# Reading a nanobody interface on a Cro/CI family regulator

The starting design is a nanobody (VHH) modelled against a Cro/CI family transcriptional regulator from Burkholderiales. All structures and outcomes here come from computation, not from experiment.

Target sequence: MDILTYLDTKQLTRSAFASSLGVSPGLVYQWLNGLRPIAPGQCVAIERLTQGAITRRDLRSDWREIWPELAEEKV

Starting nanobody: QVQLVESGGGLVQAGGSLRLSCGASGTSISNYSMGWYRQASGKQRELVASISSRGSADYADSVKGRFTISRDNAKNTVYLQMNSLKPEDTAVYYCKALGAGYDGIDAYWGQGTQVTVSS

Numbering runs sequentially along each chain, without an antibody scheme. The binder's CDR3 lies against target L4, T5, L7, D8, R14 and L32, forming salt bridges with D8 and R14. CDR1 meets target D2 and L4, while CDR2 reaches target M1, D2, D58 and L59.

Each variant mutates the baseline, meaning the best binder so far. Both chains start with a D58, and residues are the binder's unless marked as the target's.

## The CDR2 loop

Q: S53 has no steady contact, and S56 grazes target D58. What does S53I/S56N do?

A: Predicted stability is essentially unchanged, so the baseline stays. I53 brushes target D2 and L4, and N56 brushes target R57 and D58. Such glancing contacts probably add little.

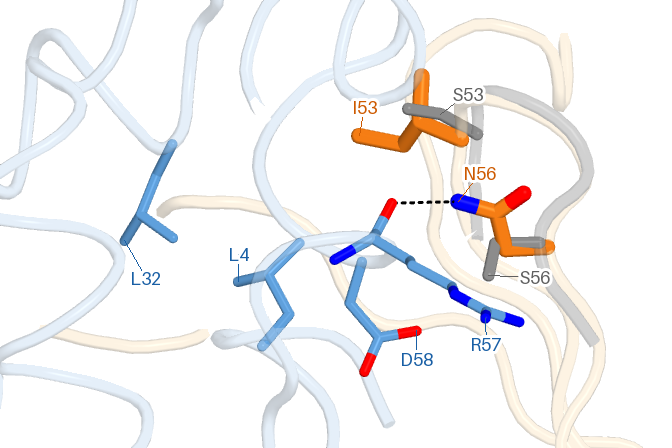
S53I/S56N near target L4, L32, R57 and D58, with old side chains gray, new ones orange and target residues blue. Dashes in these pictures mark polar contacts in a single prediction; only those that persist from model to model count as bonds in the text.

Q: What about S53I alone, replacing the same unengaged serine?

A: It is predicted to leave the complex about as stable, and is not kept. Isoleucine again only skims target D2 and L4, apparently burying too little surface to matter.

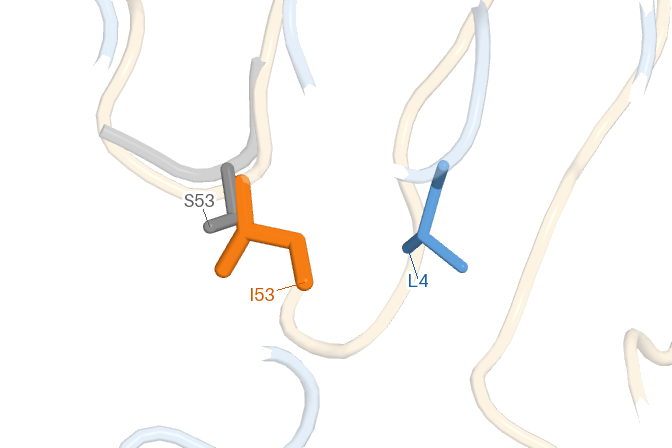
S53I beside target L4.

Q: S56 lies just within reach of target D58. How does S56R fare?

A: This mutation is predicted to stabilize the complex and enters the baseline. R56 forms a salt bridge with target D58, rests against target R57 and hydrogen-bonds to its backbone. Arginine likely supplies the reach and positive charge that serine lacks.

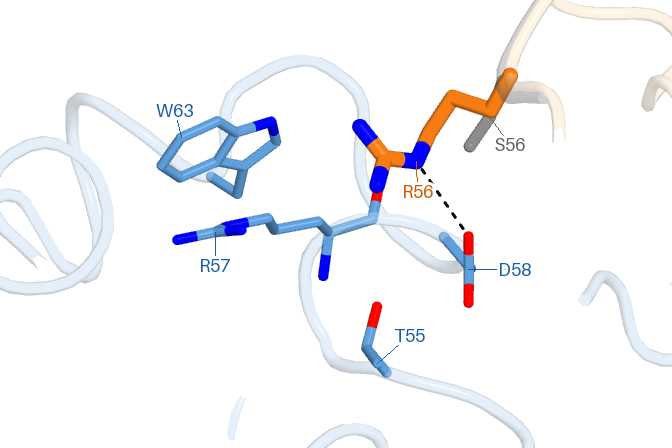
S56R with target T55, R57, D58 and W63.

Q: S53 now grazes target D2, and binder D58 sits against target M1. What follows from S53K/D58W?

A: The pair is predicted to stabilize the complex, and both mutations are carried forward. K53 hydrogen-bonds to the backbone of target L32, W58 keeps the contact with target M1, and framework Y37 gains a hydrogen bond to target D8. Lysine's long reach plausibly helps, but this variant cannot divide the credit.

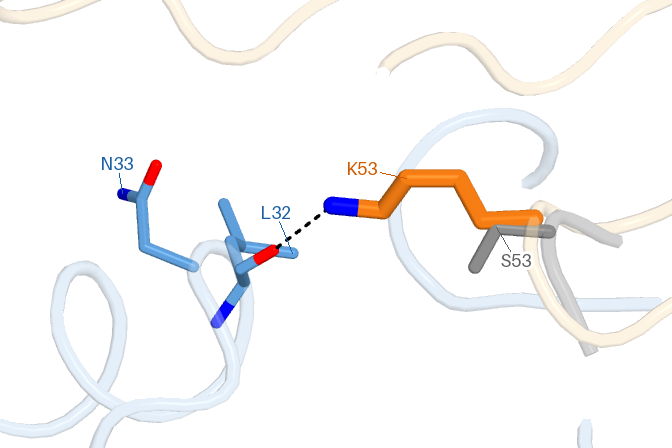
S53K near target L32 and N33.

## Across the CDR loops

Q: R56 pairs with target D58 while lying against the like-charged target R57, and the backbone of G104 hydrogen-bonds to target R14. What happens with R56E/G104M?

A: Strong destabilization is predicted, and the baseline holds. No reliable pose emerges, so new contacts cannot be read. Glutamate might repel target D58, or methionine might disturb a loop shape that needs glycine.

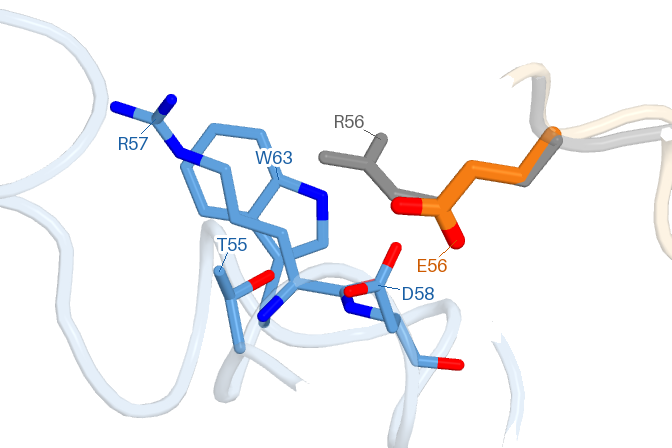
R56E, laid onto the baseline's pose, with target T55, R57, D58 and W63.

Q: K53 bonds to the backbone of target L32, and I105 leans on target L7 and D8. What is the effect of K53L/I105F?

A: The variant is predicted to destabilize the complex and is dropped. L53 merely brushes target L4, F105 meets target L4 and L7, and L98 loses touch with target T5. The missing lysine bond or the bulkier ring could be responsible.

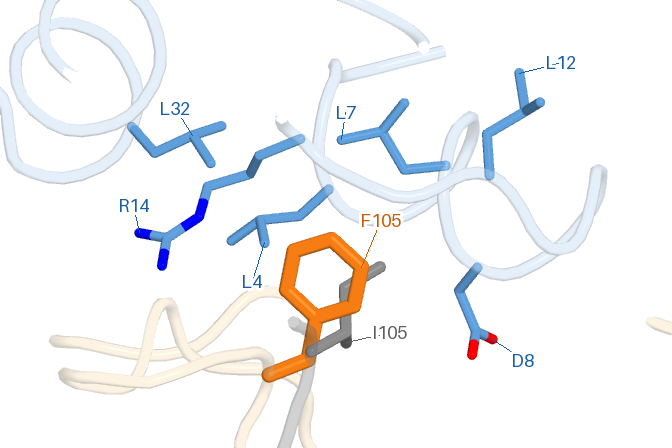
I105F among target L4, L7, D8, L12, R14 and L32.

Q: S52 rests on target D2, and R56 forms its salt bridge with target D58. How does S52D/R56Y compare?

A: It is predicted to destabilize the complex severely, so the baseline stands. D52 sits against target D2, Y56 touches target D58 without a salt bridge, and R54 leaves target S61. Adjacent negative charges and the lost charge pair are both plausible causes.

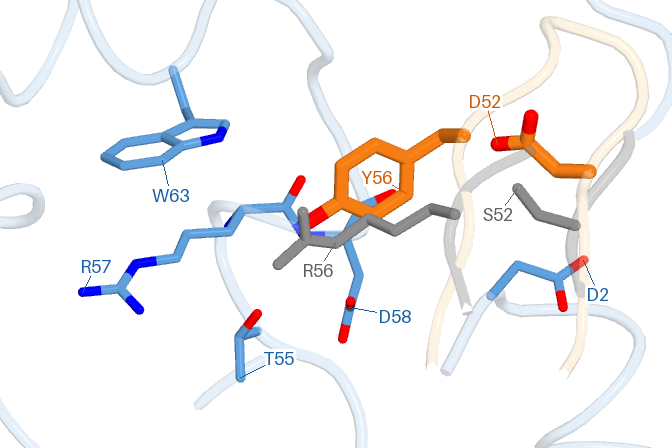
S52D/R56Y with target D2, T55, R57, D58 and W63.

Q: What if S52, against target D2, changes alone through S52Y?

A: A large destabilization is predicted, and the mutation is discarded. Y52 still contacts target D2, but R54 loses its bond to the backbone of target D58 and its contact with target S61. The ring probably needs more room and displaces the loop.

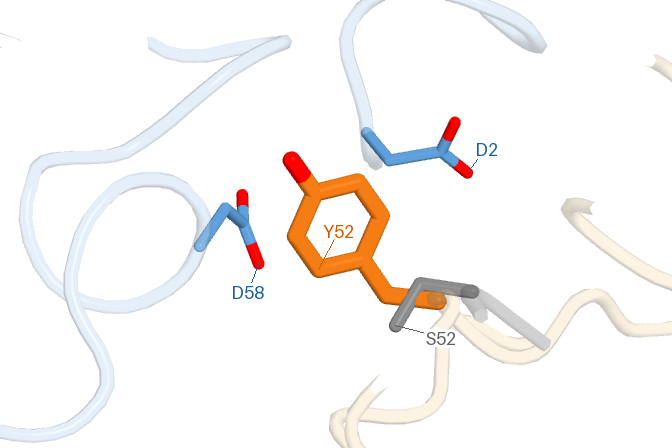
S52Y near target D2 and D58.

Q: S33 hydrogen-bonds to target D2 and touches target L4, while W58 covers target M1. What comes of S33P/W58F?

A: These mutations are predicted to destabilize the complex, and neither is kept. P33 still touches target D2 and L4, and F58 still meets target M1. Proline cannot donate the hydrogen bond, a likely cost, although the smaller ring at 58 may also contribute.

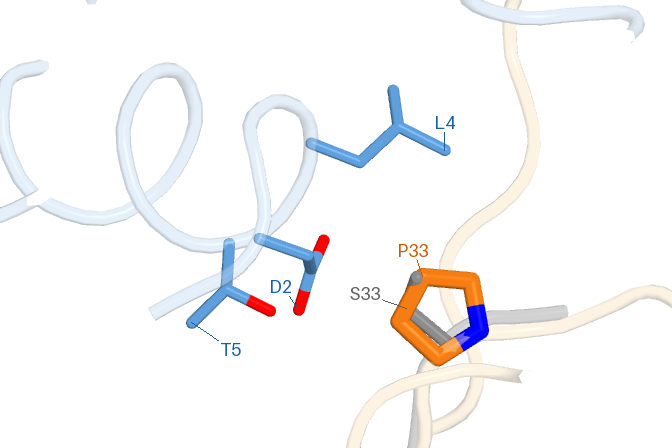
S33P with target D2, L4 and T5.

Q: W58 lies on target M1, and D103 now only grazes target R14. Where does W58D/D103R lead?

A: Predicted stability hardly moves, and the baseline is retained. Binder D58 contacts target M1, and R103 just brushes target R14. Unless the mutations offset each other, neither the tryptophan nor the negative charge at 103 seems essential.

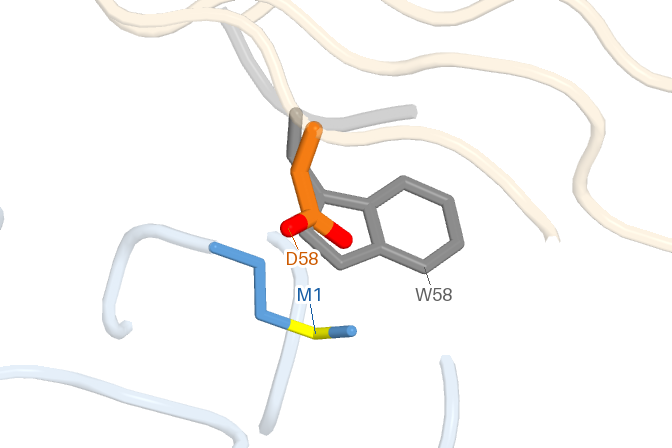
W58D beside target M1.

## CDR3 and the neighboring CDR2 contacts

Q: K96 forms a salt bridge with target D8. What does K96H do?

A: Histidine is predicted to destabilize the complex, so lysine stays. H96 scarcely reaches target D8. Shorter and mostly uncharged at neutral pH, it is probably a poor partner for that carboxylate.

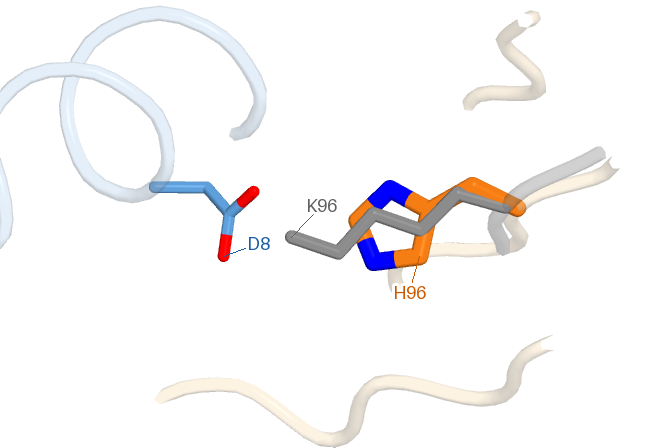
K96H beside target D8.

Q: G101 hydrogen-bonds to target R14 through its backbone. How does G101S fare?

A: The complex is predicted to be about equally stable, and the baseline keeps glycine. S101 makes the same backbone bond, which a small side chain apparently leaves undisturbed.

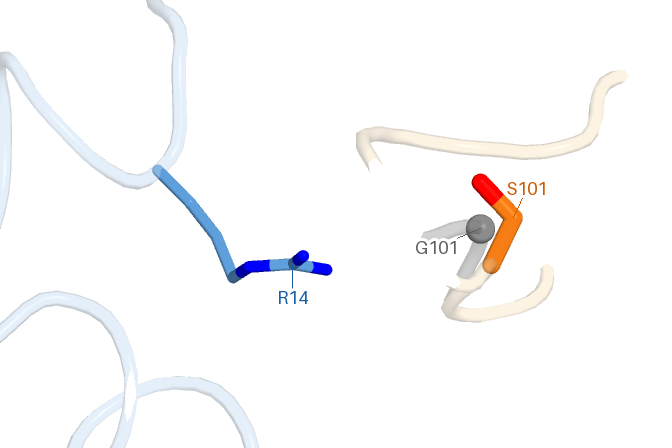
G101S beside target R14.

Q: R54 bonds to the backbone of target D58 and touches target S61. What happens with R54L?

A: No clear change in stability is predicted, and R54 remains. L54 keeps the contact with target S61 but gives up the hydrogen bond, suggesting that this bond contributes little.

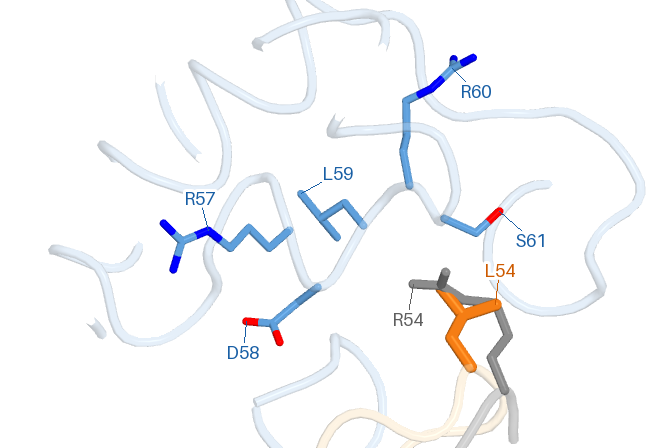
R54L along target R57, D58, L59, R60 and S61.

Q: Y102 also uses its backbone to bond with target R14. What is the effect of Y102G?

A: The mutation is predicted to be roughly neutral and is not adopted. G102 preserves the bond, so the main chain seems to matter here more than the aromatic ring.

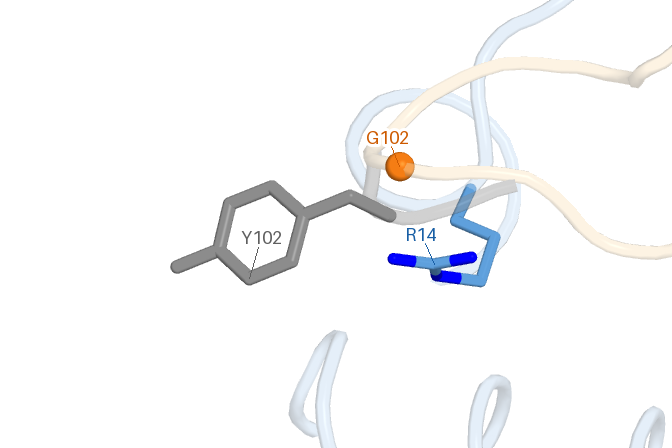
Y102G beside target R14.

Q: A100 nestles against target L32. What follows from A100S?

A: Serine is predicted to stabilize the complex, giving a new baseline. S100 stays against target L32 and adds hydrogen bonds to target R14 and N33, although I105 loses contact with target D8. The hydroxyl likely satisfies nearby polar groups while adding little bulk.

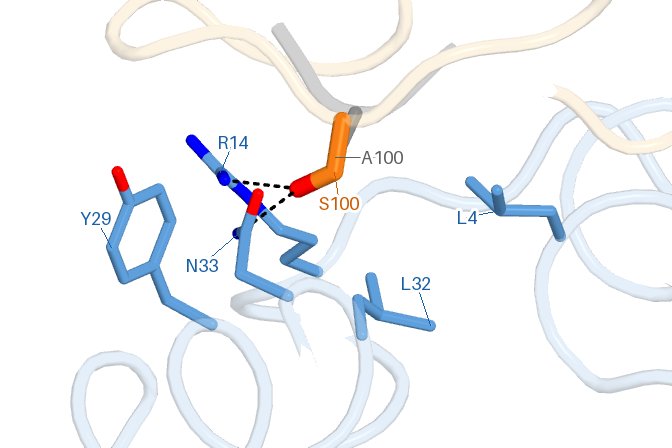
A100S among target L4, R14, Y29, L32 and N33.

Q: D103 makes only glancing contact with target R14. How does D103L compare?

A: It is predicted to destabilize the complex greatly and is set aside. The variant has no dependable pose, and the faint original contact does not explain the loss. Since arginine was tolerated alongside W58D, this position may need a polar side chain more than a particular charge.

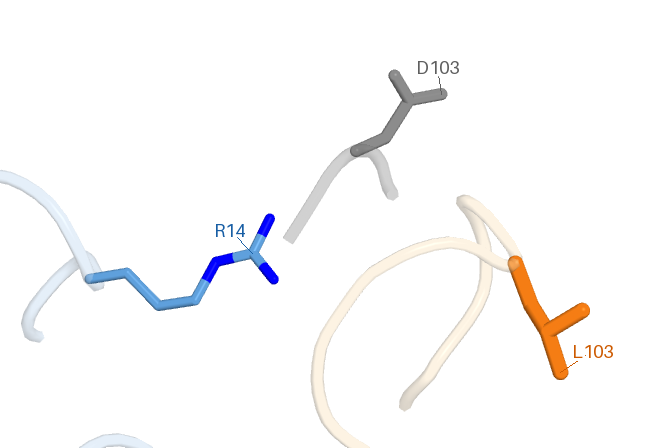
D103L, laid onto the baseline's pose, near target R14.

Q: K53 still bonds to the backbone of target L32. What does K53L do alone?

A: On its own, leucine is predicted to destabilize the complex, so K53 is retained. L53 only skims target L4, and a new hydrogen bond from S33 to target T5 does not make up the difference. Lysine's backbone bond probably matters, since leucine, like isoleucine earlier, cannot make it.

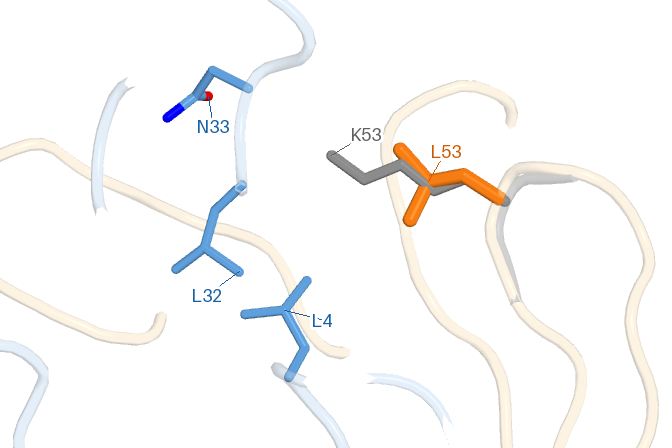
K53L near target L4, L32 and N33.

Q: With S100 in place, R54 simply rests on target S61. What comes of R54L in this setting?

A: Predicted stability is again about level, and the baseline is unchanged. L54 lightly touches target D58 and S61. The position appears peripheral, accepting either side chain.

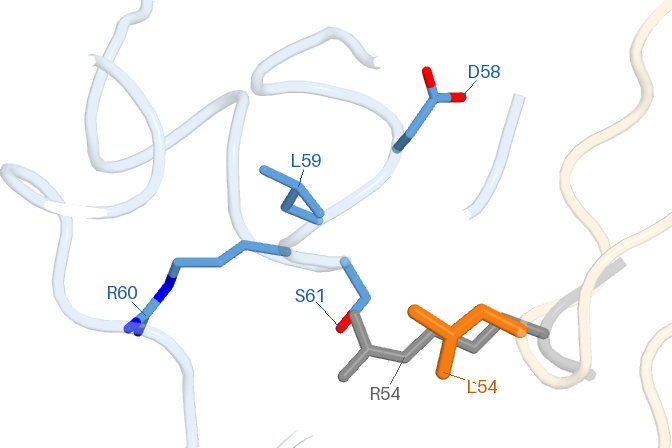
R54L with target D58, L59, R60 and S61.

Q: L98 lies across target L4, T5 and D8. What happens with L98V?

A: Destabilization is predicted, and leucine stays. V98 meets target L4 and D8 but misses target T5. S100 also loses its bond to target R14, and I105 its contact with target L4. The shorter side chain probably loosens the surrounding CDR3 loop.

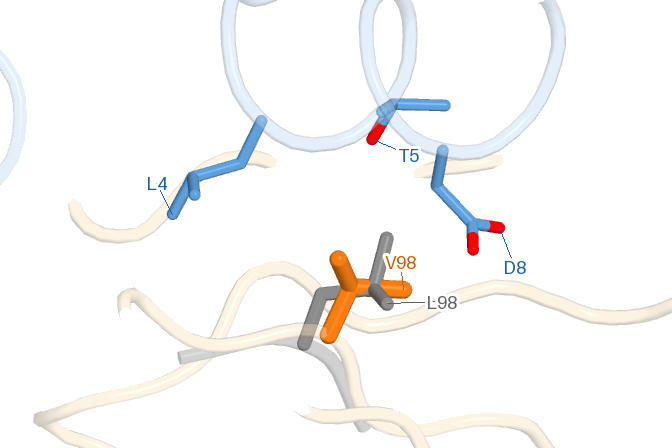
L98V against target L4, T5 and D8.

## The whole interface

The best design carries S53K/S56R/D58W/A100S. It has a confidently modelled interface and is predicted to form a far more stable complex than the starting nanobody.

Final nanobody: QVQLVESGGGLVQAGGSLRLSCGASGTSISNYSMGWYRQASGKQRELVASISKRGRAWYADSVKGRFTISRDNAKNTVYLQMNSLKPEDTAVYYCKALGSGYDGIDAYWGQGTQVTVSS

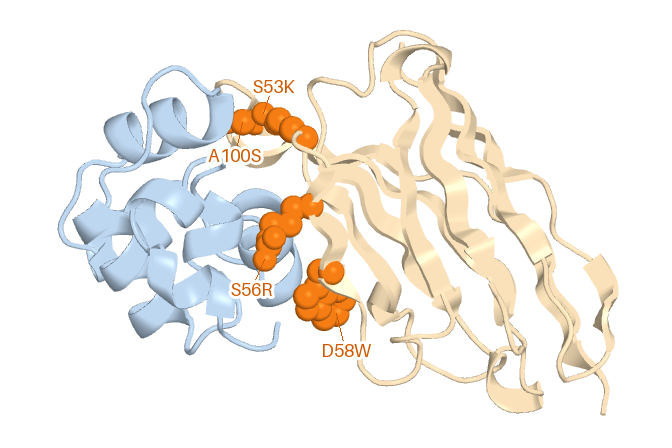
The final complex, with the target pale blue, the binder pale orange and the side chains that differ from the start as orange spheres.

The predictions favor a hydrophobic center, with L98 and I105 covering the target helix around L4 and L7. Around it, they favor long, positive side chains: K96 for target D8, R56 for target D58 and K53 for the backbone of target L32. Small hydroxyl side chains suit position 100, beside target R14 and N33, and apparently positions 33 and 52, beside target D2.

Positions 101 and 102 hold target R14 through their backbones and tolerate the substitutions tried. Position 54 is also permissive, and the evidence for needing tryptophan at 58 is weak.

The predictions argue against bulk at 52, leucine at 53 or 103, histidine at 96 and a shorter side chain at 98. Proline at 33, aspartate at 52, glutamate or tyrosine at 56, phenylalanine at 58 or 105 and methionine at 104 appear only in unfavorable pairs, so their individual effects remain uncertain.